The target is a PqqD family protein from an unclassified Raineyella, and the sequence used may be a single domain of it. The site is a largely helical surface with adjoining loops, and the binder is an antibody Fv.

Target: MRYRWPDRIGHVIEGERVIVALLPDGAPKALDGAGAAIWQLAEDGTAEEIAVELGTAYGVAAEDLLPAVREFCAELVDRGFLETA

Starting design: VH: EVQLQQSGPELVKPGASVKMSCKASGYSLTSHLIHWNKQSHGKSLEWIGYILLELNVDGYNHKFKGKATLTVDKSSSTAYMDVRTLTSEDSAVYYCGRRDISGKNYWGQGTTLTVSS VL: DVLMTQTPLSLPVSLGDQASISCRSSQTNKNSDYKNSLEWYLQKPGQSPKLLIYKVSNRFSGVPDRFSGSGSGTDFTLKISRVEAEDLGVYYCFQRGPSVWTFGGGTKLEIK

Here is the predicted structure of the unmutated complex.
């Protein structure tokens, strides 16, 4: 399953923080650290690819992160901040 | 620059527990991977475990499972390590660290624990 | 559990010398995500460890180019082309394994 950003998504990047909102009227949501990284990597990627990138950066096995990455991405899809391609 | 400030030195008796803290100025620790390491005097470092509260993941070195507990308090954005059933072998400097997505790994100044009968 | 063996335990040098530190893992990291996880740290007296090299050979930001890392499989090397006074201290290798993350025993770089 591959993720993408919705066409109507707006965002602002402030270091390790990302503010996202569905345009034109969606309430903004702040994503920090790991959550911000997941959303940014999900612009075009799978949960497996995202888990590898996070695991490399954090020093944690990708397989230990993968269930949590899938759950976080599913939450973002449910809230309209990601789509499945 | 990220600065991790750890709690001050502890002198405790065997059998007690201690809870150490680790806090970053201006940054939330709940969304970052926090790891803890032990260094006994004159010895190498031992990895204790990690916690990333936002993703509800943690992992422990099997040597420390049941001995150390890692938490992050969301409201104060402070990481904690609780070490129970202390013995003289737990006397060490304990370091917290924060690893970010860019590959940077920042360490606190260490907390010295002395367990003395 | 994985053991990380560093050699030598003590490395006396004169300033300006080349230094070479070896790190050997007791087993190959089977997980491809951990295959290149080898890091090197320098700890000066009274200080916390500082990252020098990550992913075997990448210098961390601000680390001078006289530091280089190499290796694969179970054998890894840190080299310092011209030792300066600020390089003195204890060097640790570090690798993530499937069940535990492991530091080497340390190599003390010191003046002859």
């Amino acid at each position: 399953m591959r993720y993408r950003w919705p066409d109507r998504i707006g965002h602002v990047i402030e270091g390790e923080r990302v503010i996202v909102a569905l345009l034109p009227d969606g309430a903004p949501k702040a994503l920090d650290g790991a959550g911000a990284a997941i959303w940014q990597l999900a612009e075009d990627g799978t949960a497996e690819e995202i888990a590898v990138e996070l695991g490399t950066a954090y020093g944690v096995a990708a397989e230990d992160l993968l269930p949590a990455v899938r759950e976080f991405c599913a939450e973002l899809v449910d809230r309209g901040f990601l789509e499945t391609a | 620059e990220v600065q991790l400030q750890q709690s001050g030195p502890e002198l405790v008796k065997p059998g007690a527990s201690v809870k150490m803290s680790c806090k970053a100025s201006g940054y939330s620790l709940t969304s970052h991977l926090i790891h803890w390491n032990k260094q006994s005097h004159g010895k190498s470092l031992e990895w204790i475990g990690y916690i990333l509260l936002e993703l509800n993941v943690d992992g422990y070195n099997h040597k420390f499972k049941g001995k150390a507990t890692l938490t992050v308090d969301k409201s104060s954005s402070t990481a904690y390590m609780d070490v129970r059933t202390l013995t003289s072998e737990d006397s060490a400097v304990y370091y917290c660290g924060r690893r970010d997505i860019s590959g940077k790994n920042y360490w606190g100044q260490g907390t010295t624990l002395t367990v003395s009968s | 559990d994985v053991l990380m063996t560093q050699t030598p335990l003590s490395l006396p040098v004169s300033l300006g010398d080349q230094a070479s530190i070896s790190c050997r893992s007791s087993q190959t990291n089977k997980n491809s995500d951990y295959k290149n996880s080898l890091e090197w740290y320098l700890q000066k007296p009274g200080q916390s460890p500082k990252l020098l090299i990550y992913k075997v050979s990448n210098r961390f930001s601000g680390v001078p180019d006289r530091f280089s890392g190499s290796g694969s499989g179970t054998d890894f090397t840190l080299k310092i082309s011209r030792v300066e006074a600020e390089d003195l201290g204890v060097y640790y290798c570090f690798q993530r394994g499937p069940s535990v993350w492991t530091f080497g025993g340390g190599t003390k770089l010191e003046i002859k």

H: and L: mark the binder's heavy and light chains, each numbered sequentially, and unprefixed residues belong to the target. All structures and changes in binding here come from computation, not measurement. Each round mutates the working design, the best so far, and is compared with it.

Problem 1. H:S31 in CDR-H1 touches D32 and shares a backbone hydrogen bond with A34, while H:I101 in CDR-H3 rests on A37, L54 and A57. What do H:S31A and H:I101Y do?

Solution. Predicted binding is stronger, and both mutations enter the working design. Alanine keeps serine's contacts, and tyrosine adds Y58. The ring may cover this nonpolar patch better, though neither mutation is tested alone.

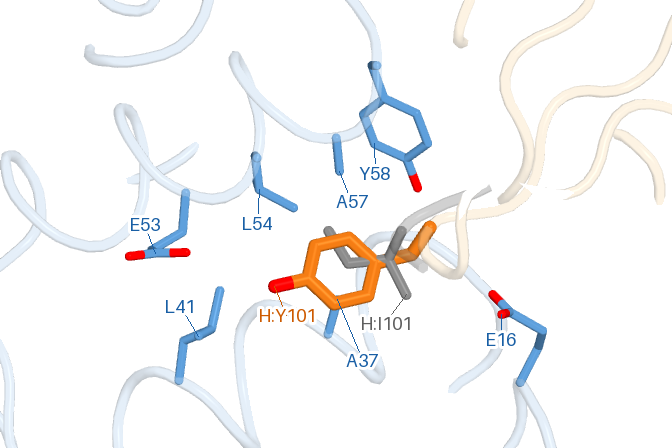
H:I101Y near A37, L54, A57 and Y58, with the old side chain gray, the new one orange and target residues blue. Dashes in these pictures mark polar contacts in a single prediction; the text goes by what most predictions agree on, which may be fewer bonds.

Problem 2. H:S102 grazes E16. L:Y34 in CDR-L1 lies against G55, G59 and V60 and hydrogen-bonds to the V60 backbone. How do H:S102I and L:Y34H fare?

Solution. The pair is predicted to be harmless but no help, and is not kept. Neither new residue holds a steady contact. A new hydrogen bond from L:R96 to the Y58 backbone may compensate.

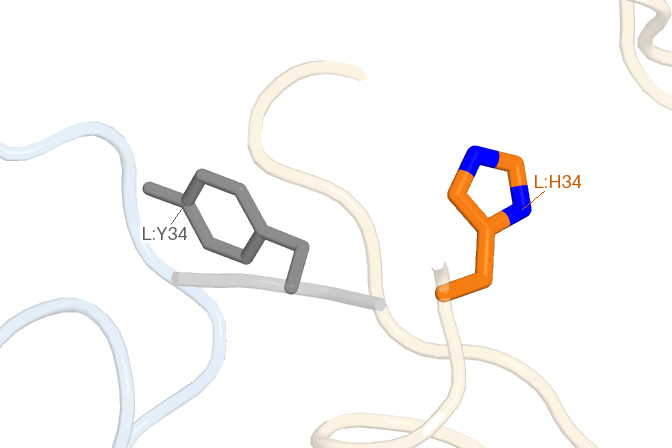
L:Y34H, with the old binder overlaid on the new pose and no target residue close enough to draw.

Problem 3. In CDR-L3, L:R96 touches G59 and L:S99 has no steady contact. What follows from L:R96F and L:S99T?

Solution. The predicted effect is positive, and both are carried forward. Phenylalanine meets Y58 as well as G59, plausibly suiting this uncharged spot, while threonine makes no steady contact. Elsewhere, H:L55 gains L65 and H:V57 gains D64.

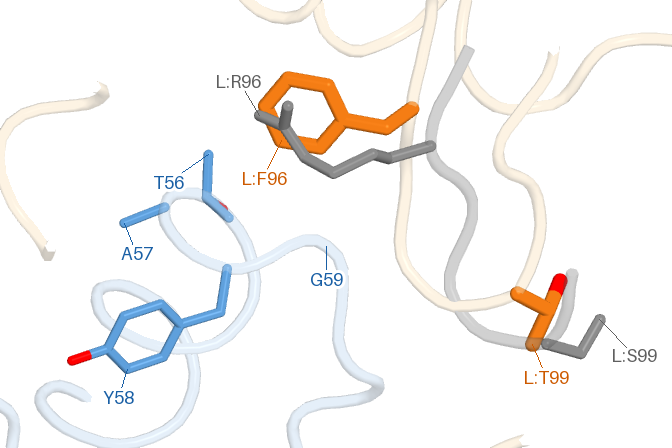
L:R96F and L:S99T near T56, A57, Y58 and G59.

Problem 4. H:L33 sits against Y58, and H:Y106 only brushes E16. What happens with H:L33I and H:Y106I?

Solution. Predicted binding is much weaker, so the pair is dropped. H:I33 still meets Y58, H:I106 has no steady contact, and the new L65 and D64 contacts disappear. Isoleucine branches close to the backbone, which might disturb the loops at either position.

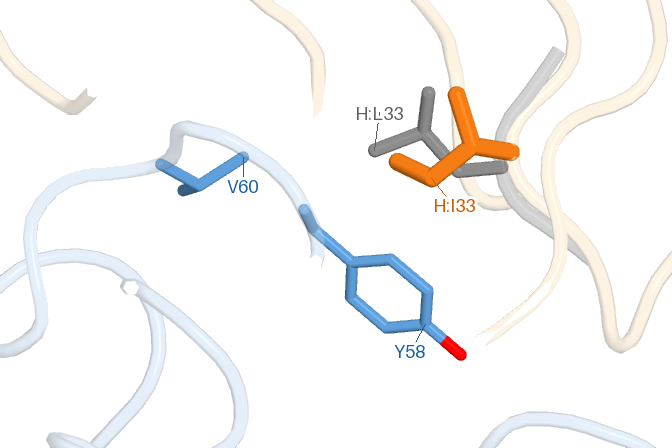
H:L33I beside Y58 and V60.

Problem 5. H:L33 contacts Y58, and H:Y50 in CDR-H2 contacts V60. How does the design respond to H:L33V and H:Y50W?

Solution. The predicted effect is strongly negative, and neither stays. Valine keeps Y58 and tryptophan extends to D64 and L65, but the pose shifts, with H:L55 losing L65 and H:V57 losing D64. The larger ring may displace its neighbours, or early branching at H:33 may again be costly.

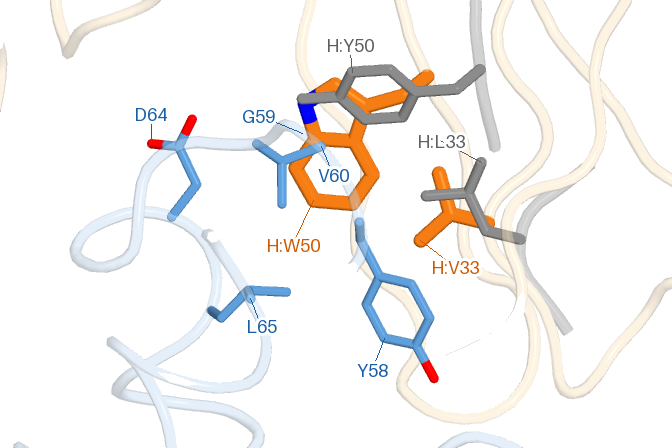
H:Y50W and H:L33V near Y58, V60, D64 and L65.

Problem 6. H:Y50 leans on V60, and L:W101 hydrogen-bonds to the G59 backbone. What comes of H:Y50V and L:W101S?

Solution. This pair is predicted to be harmful and is set aside. Valine still reaches V60, but serine loses the bond, the pose moves, and L:F96 leaves Y58. These particular small replacements may support the interface poorly.

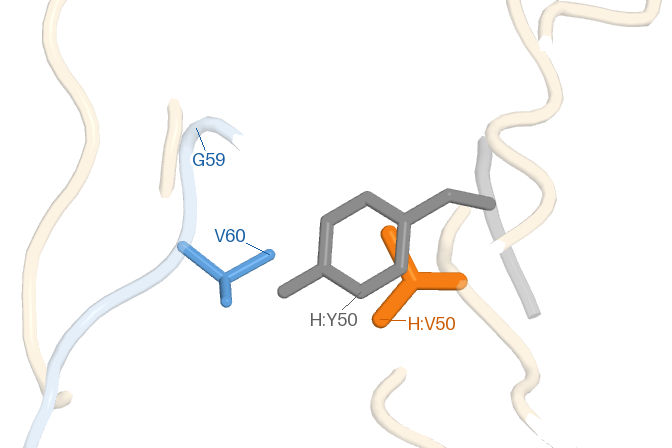
H:Y50V beside G59 and V60.

Problem 7. H:A31 meets D32 and the A34 backbone, while L:F96 covers Y58 and G59. What do H:A31S and L:F96G do?

Solution. Predicted binding weakens, and the working design stands. Serine makes the same contacts as alanine, while glycine only skims G59. Either the lost ring or the restored hydroxyl could be responsible.

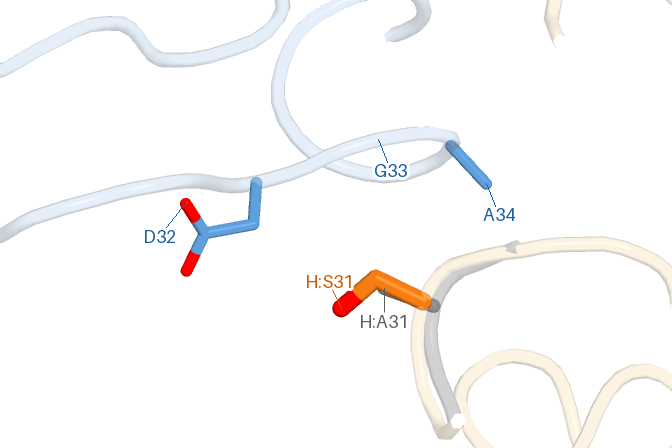
H:A31S beside D32, G33 and A34.

Problem 8. H:Y50 touches V60, and L:W101 binds the G59 backbone. What about H:Y50S with L:W101L?

Solution. Predicted binding is about the same, so neither is adopted. Serine loses V60 and leucine hardly reaches G59, but H:V57 picks up V60. Neither ring seems indispensable, and the contacts do not clearly explain the difference from round 6.

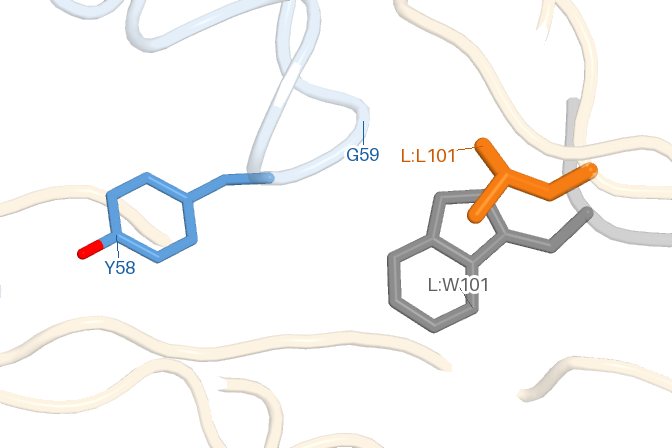
L:W101L near Y58 and G59.

Problem 9. H:A31 lies by D32 and A34, and H:L55 in CDR-H2 nestles among A34, I38, L65 and A68. How do H:A31I and H:L55N fare?

Solution. They are predicted to be very harmful and are discarded. The pose shifts, taking H:I31 to I38, A68 and V69 without its backbone bond, while asparagine just grazes P67 and A68. Isoleucine may be too bulky for the original spot, and a polar amide probably suits leucine's greasy patch badly.

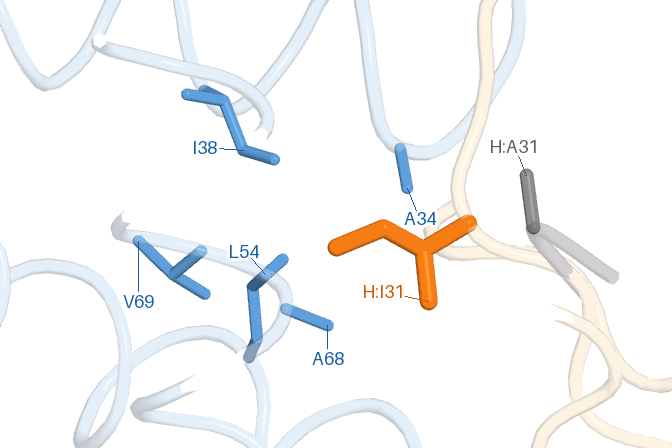
H:A31I near A34, I38, A68 and V69, with the old binder overlaid on the new pose.

Problem 10. In CDR-H3, H:R98 forms a salt bridge with E16, and H:Y101 now covers A37, L41, L54 and A57. What results from H:R98L and H:Y101P?

Solution. The predicted effect is negative, so both are left behind. Leucine has no steady contact, and proline touches G33, A37 and Y58 instead of tyrosine's set. Poorer coverage of the nonpolar patch, or a reshaped loop, is a plausible cause.

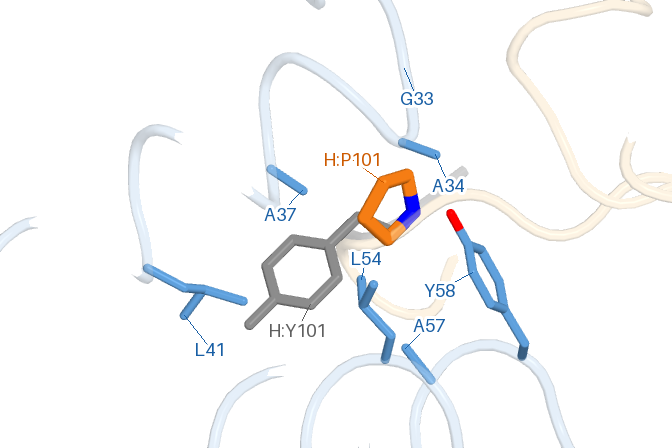
H:Y101P among G33, A37, L41, L54, A57 and Y58.

Problem 11. H:V57 rests on D64 and L65, and H:R98 pairs with E16. What do H:V57Q and H:R98S bring?

Solution. Predicted binding is far weaker, and neither is kept. Glutamine touches D64, L65 and A68 only faintly, and serine loses E16. H:A31 and H:L52 also lose their hold on A34, suggesting a wider loosening than one missing salt bridge.

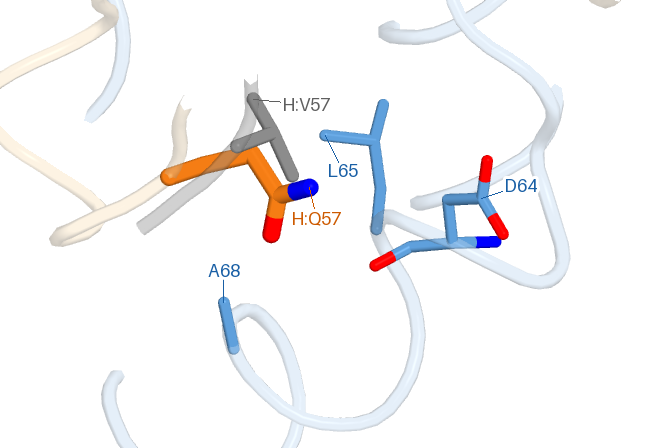
H:V57Q near D64, L65 and A68.

Problem 12. H:H32 touches and hydrogen-bonds to E16, while L:G97 brushes G59. What is the effect of H:H32F and L:G97A?

Solution. The pair is predicted to be helpful and joins the working design. Phenylalanine spreads over E16, D32 and G33, while alanine still only brushes G59. Both the hydrogen bond and the H:R98 salt bridge to E16 vanish, so neither appears essential. Broader packing, a stiffer CDR-L3 or both may account for the gain.

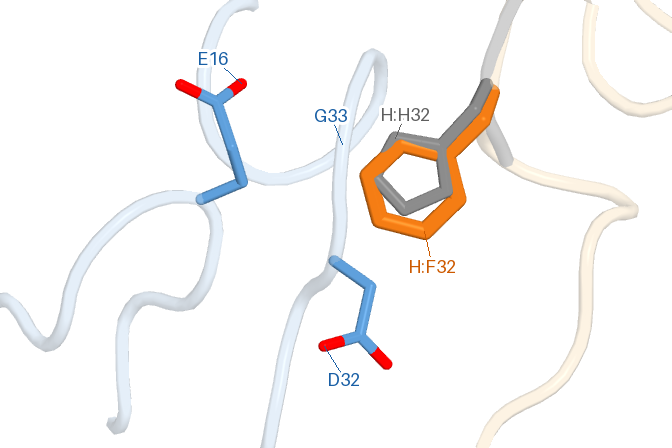
H:H32F beside E16, D32 and G33.

Problem 13. H:R99 lies along Y58, and H:Y101 spans A37, L41, L54, A57 and Y58. How do H:R99K and H:Y101F compare?

Solution. The predicted effect is neutral, and the working design is unchanged. Lysine only skims A57 and Y58, but phenylalanine keeps all of tyrosine's partners, suggesting that the ring matters more than its hydroxyl.

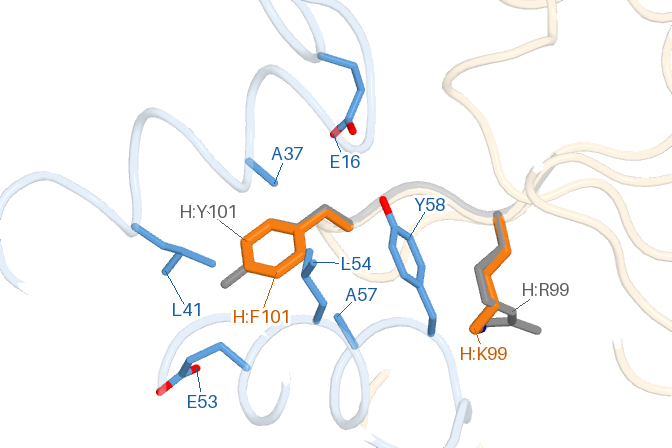
H:Y101F and H:R99K near A37, L41, L54, A57 and Y58.

Problem 14. Neither H:S28 nor L:S32 has a steady target contact. What happens with H:S28D and L:S32R?

Solution. Predicted binding holds about level, and the pair is not taken up. H:D28 touches D32 and hydrogen-bonds to it through its own backbone, while arginine finds no steady partner. Gains at this edge may be offset by H:L55 losing I38 and H:Y101 losing Y58.

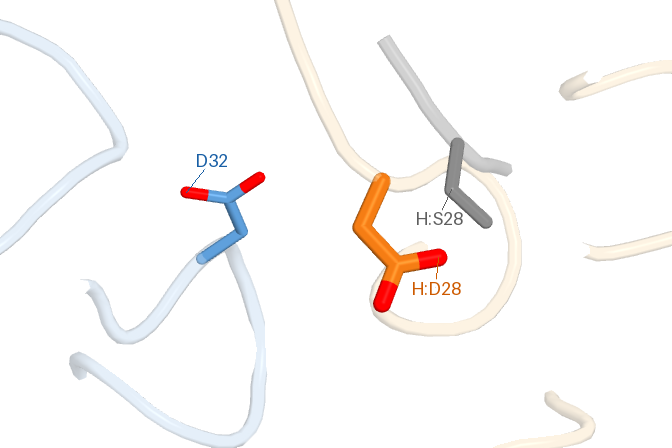
H:S28D beside D32.

Problem 15. H:L33 meets Y58, and H:L55 meets A34, I38, L65 and A68. What do H:L33V and H:L55I do?

Solution. The predicted effect is sharply negative, so both are dropped. Valine retains Y58, while isoleucine trades A34 and L65 for F72. Leucine's shape probably matters at one or both positions, since the replacements are also nonpolar.

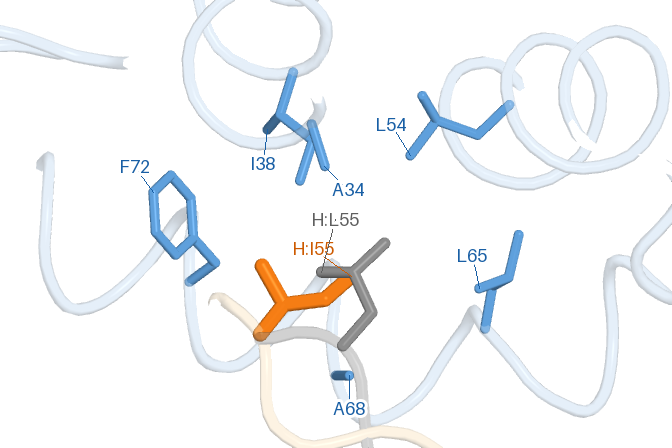
H:L55I among A34, I38, L65, A68 and F72.

Problem 16. H:L52 bridges A34 and Y58. L:Y34 lies on G55, T56 and G59 and bonds to the V60 backbone. What follows from H:L52G and L:Y34F?

Solution. Predicted binding is much weaker, and neither stays. Phenylalanine keeps the packing without the bond. Glycine loses its contacts, H:E54 loses its hydrogen bond to the G35 backbone, and H:L55 leaves I38 and A68. Since round 2 tolerates replacing L:Y34, an unsupported CDR-H2 is the likelier cause.

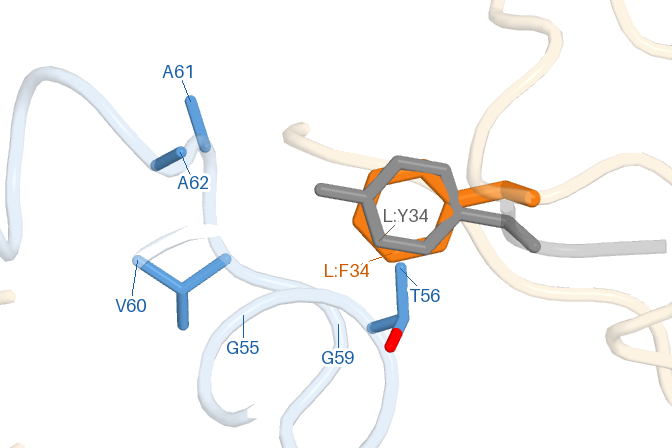
L:Y34F near G55, T56, G59 and V60.

Problem 17. H:Y101 covers A37, L41, L54, A57 and Y58, and L:F96 touches Y58 and G59. How do H:Y101F and L:F96G fare?

Solution. Predicted binding is essentially unchanged, and the pair is not kept. H:F101 preserves the packing and adds a hydrogen bond from its backbone to E16, while glycine barely reaches G59. New bonds from H:R99 to the A57 and Y58 backbones may make up for the missing ring.

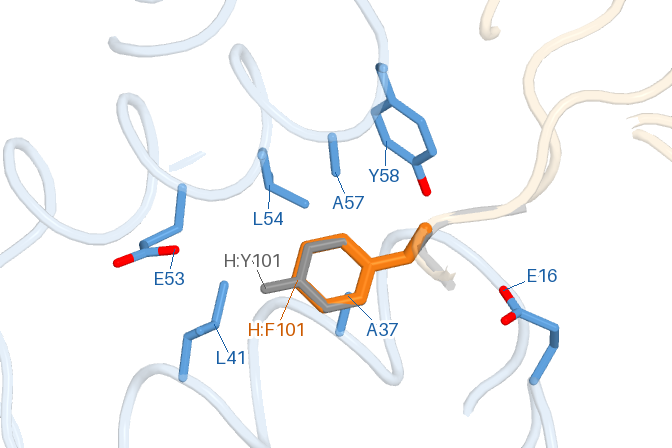
H:Y101F near E16, A37, L41, L54, A57 and Y58.

The best design overall is that of round 12, with predicted binding far stronger than at the start and a confidently modelled interface. It carries H:S31A, H:H32F, H:I101Y, L:R96F, L:G97A and L:S99T.

Final design: VH: EVQLQQSGPELVKPGASVKMSCKASGYSLTAFLIHWNKQSHGKSLEWIGYILLELNVDGYNHKFKGKATLTVDKSSSTAYMDVRTLTSEDSAVYYCGRRDYSGKNYWGQGTTLTVSS VL: DVLMTQTPLSLPVSLGDQASISCRSSQTNKNSDYKNSLEWYLQKPGQSPKLLIYKVSNRFSGVPDRFSGSGSGTDFTLKISRVEAEDLGVYYCFQFAPTVWTFGGGTKLEIK

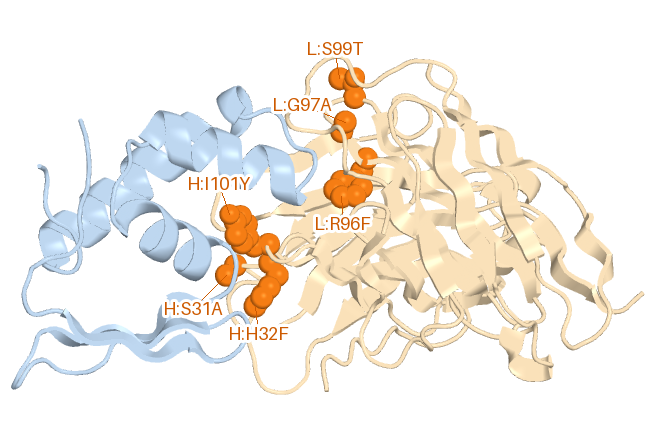
The whole final complex, with the target pale blue, the binder pale orange and side chains that differ from the start as orange spheres.

The predictions favor close nonpolar packing on this target, though paired mutations leave individual credit uncertain. They favor an aromatic ring at H:101 over A37, L41, L54, A57 and Y58, a small alanine at H:31 beside the A34 backbone, and phenylalanine at H:32 across E16, D32 and G33. Leucines suit H:33 against Y58, H:52 between A34 and Y58, and H:55 by I38, L65 and A68, with valine at H:57 against D64 and L65. Phenylalanine at L:96 fits Y58 and G59, but it can be replaced in some pairings, as can H:Y50, L:Y34 and L:W101.

The predictions argue against valine or isoleucine at H:33, bulk at H:31, glycine at H:52, polar amides at H:55 or H:57, and proline at H:101. Arginine is best left at H:98, since both replacements appear in pairs with weaker predicted binding, even though its salt bridge seems dispensable.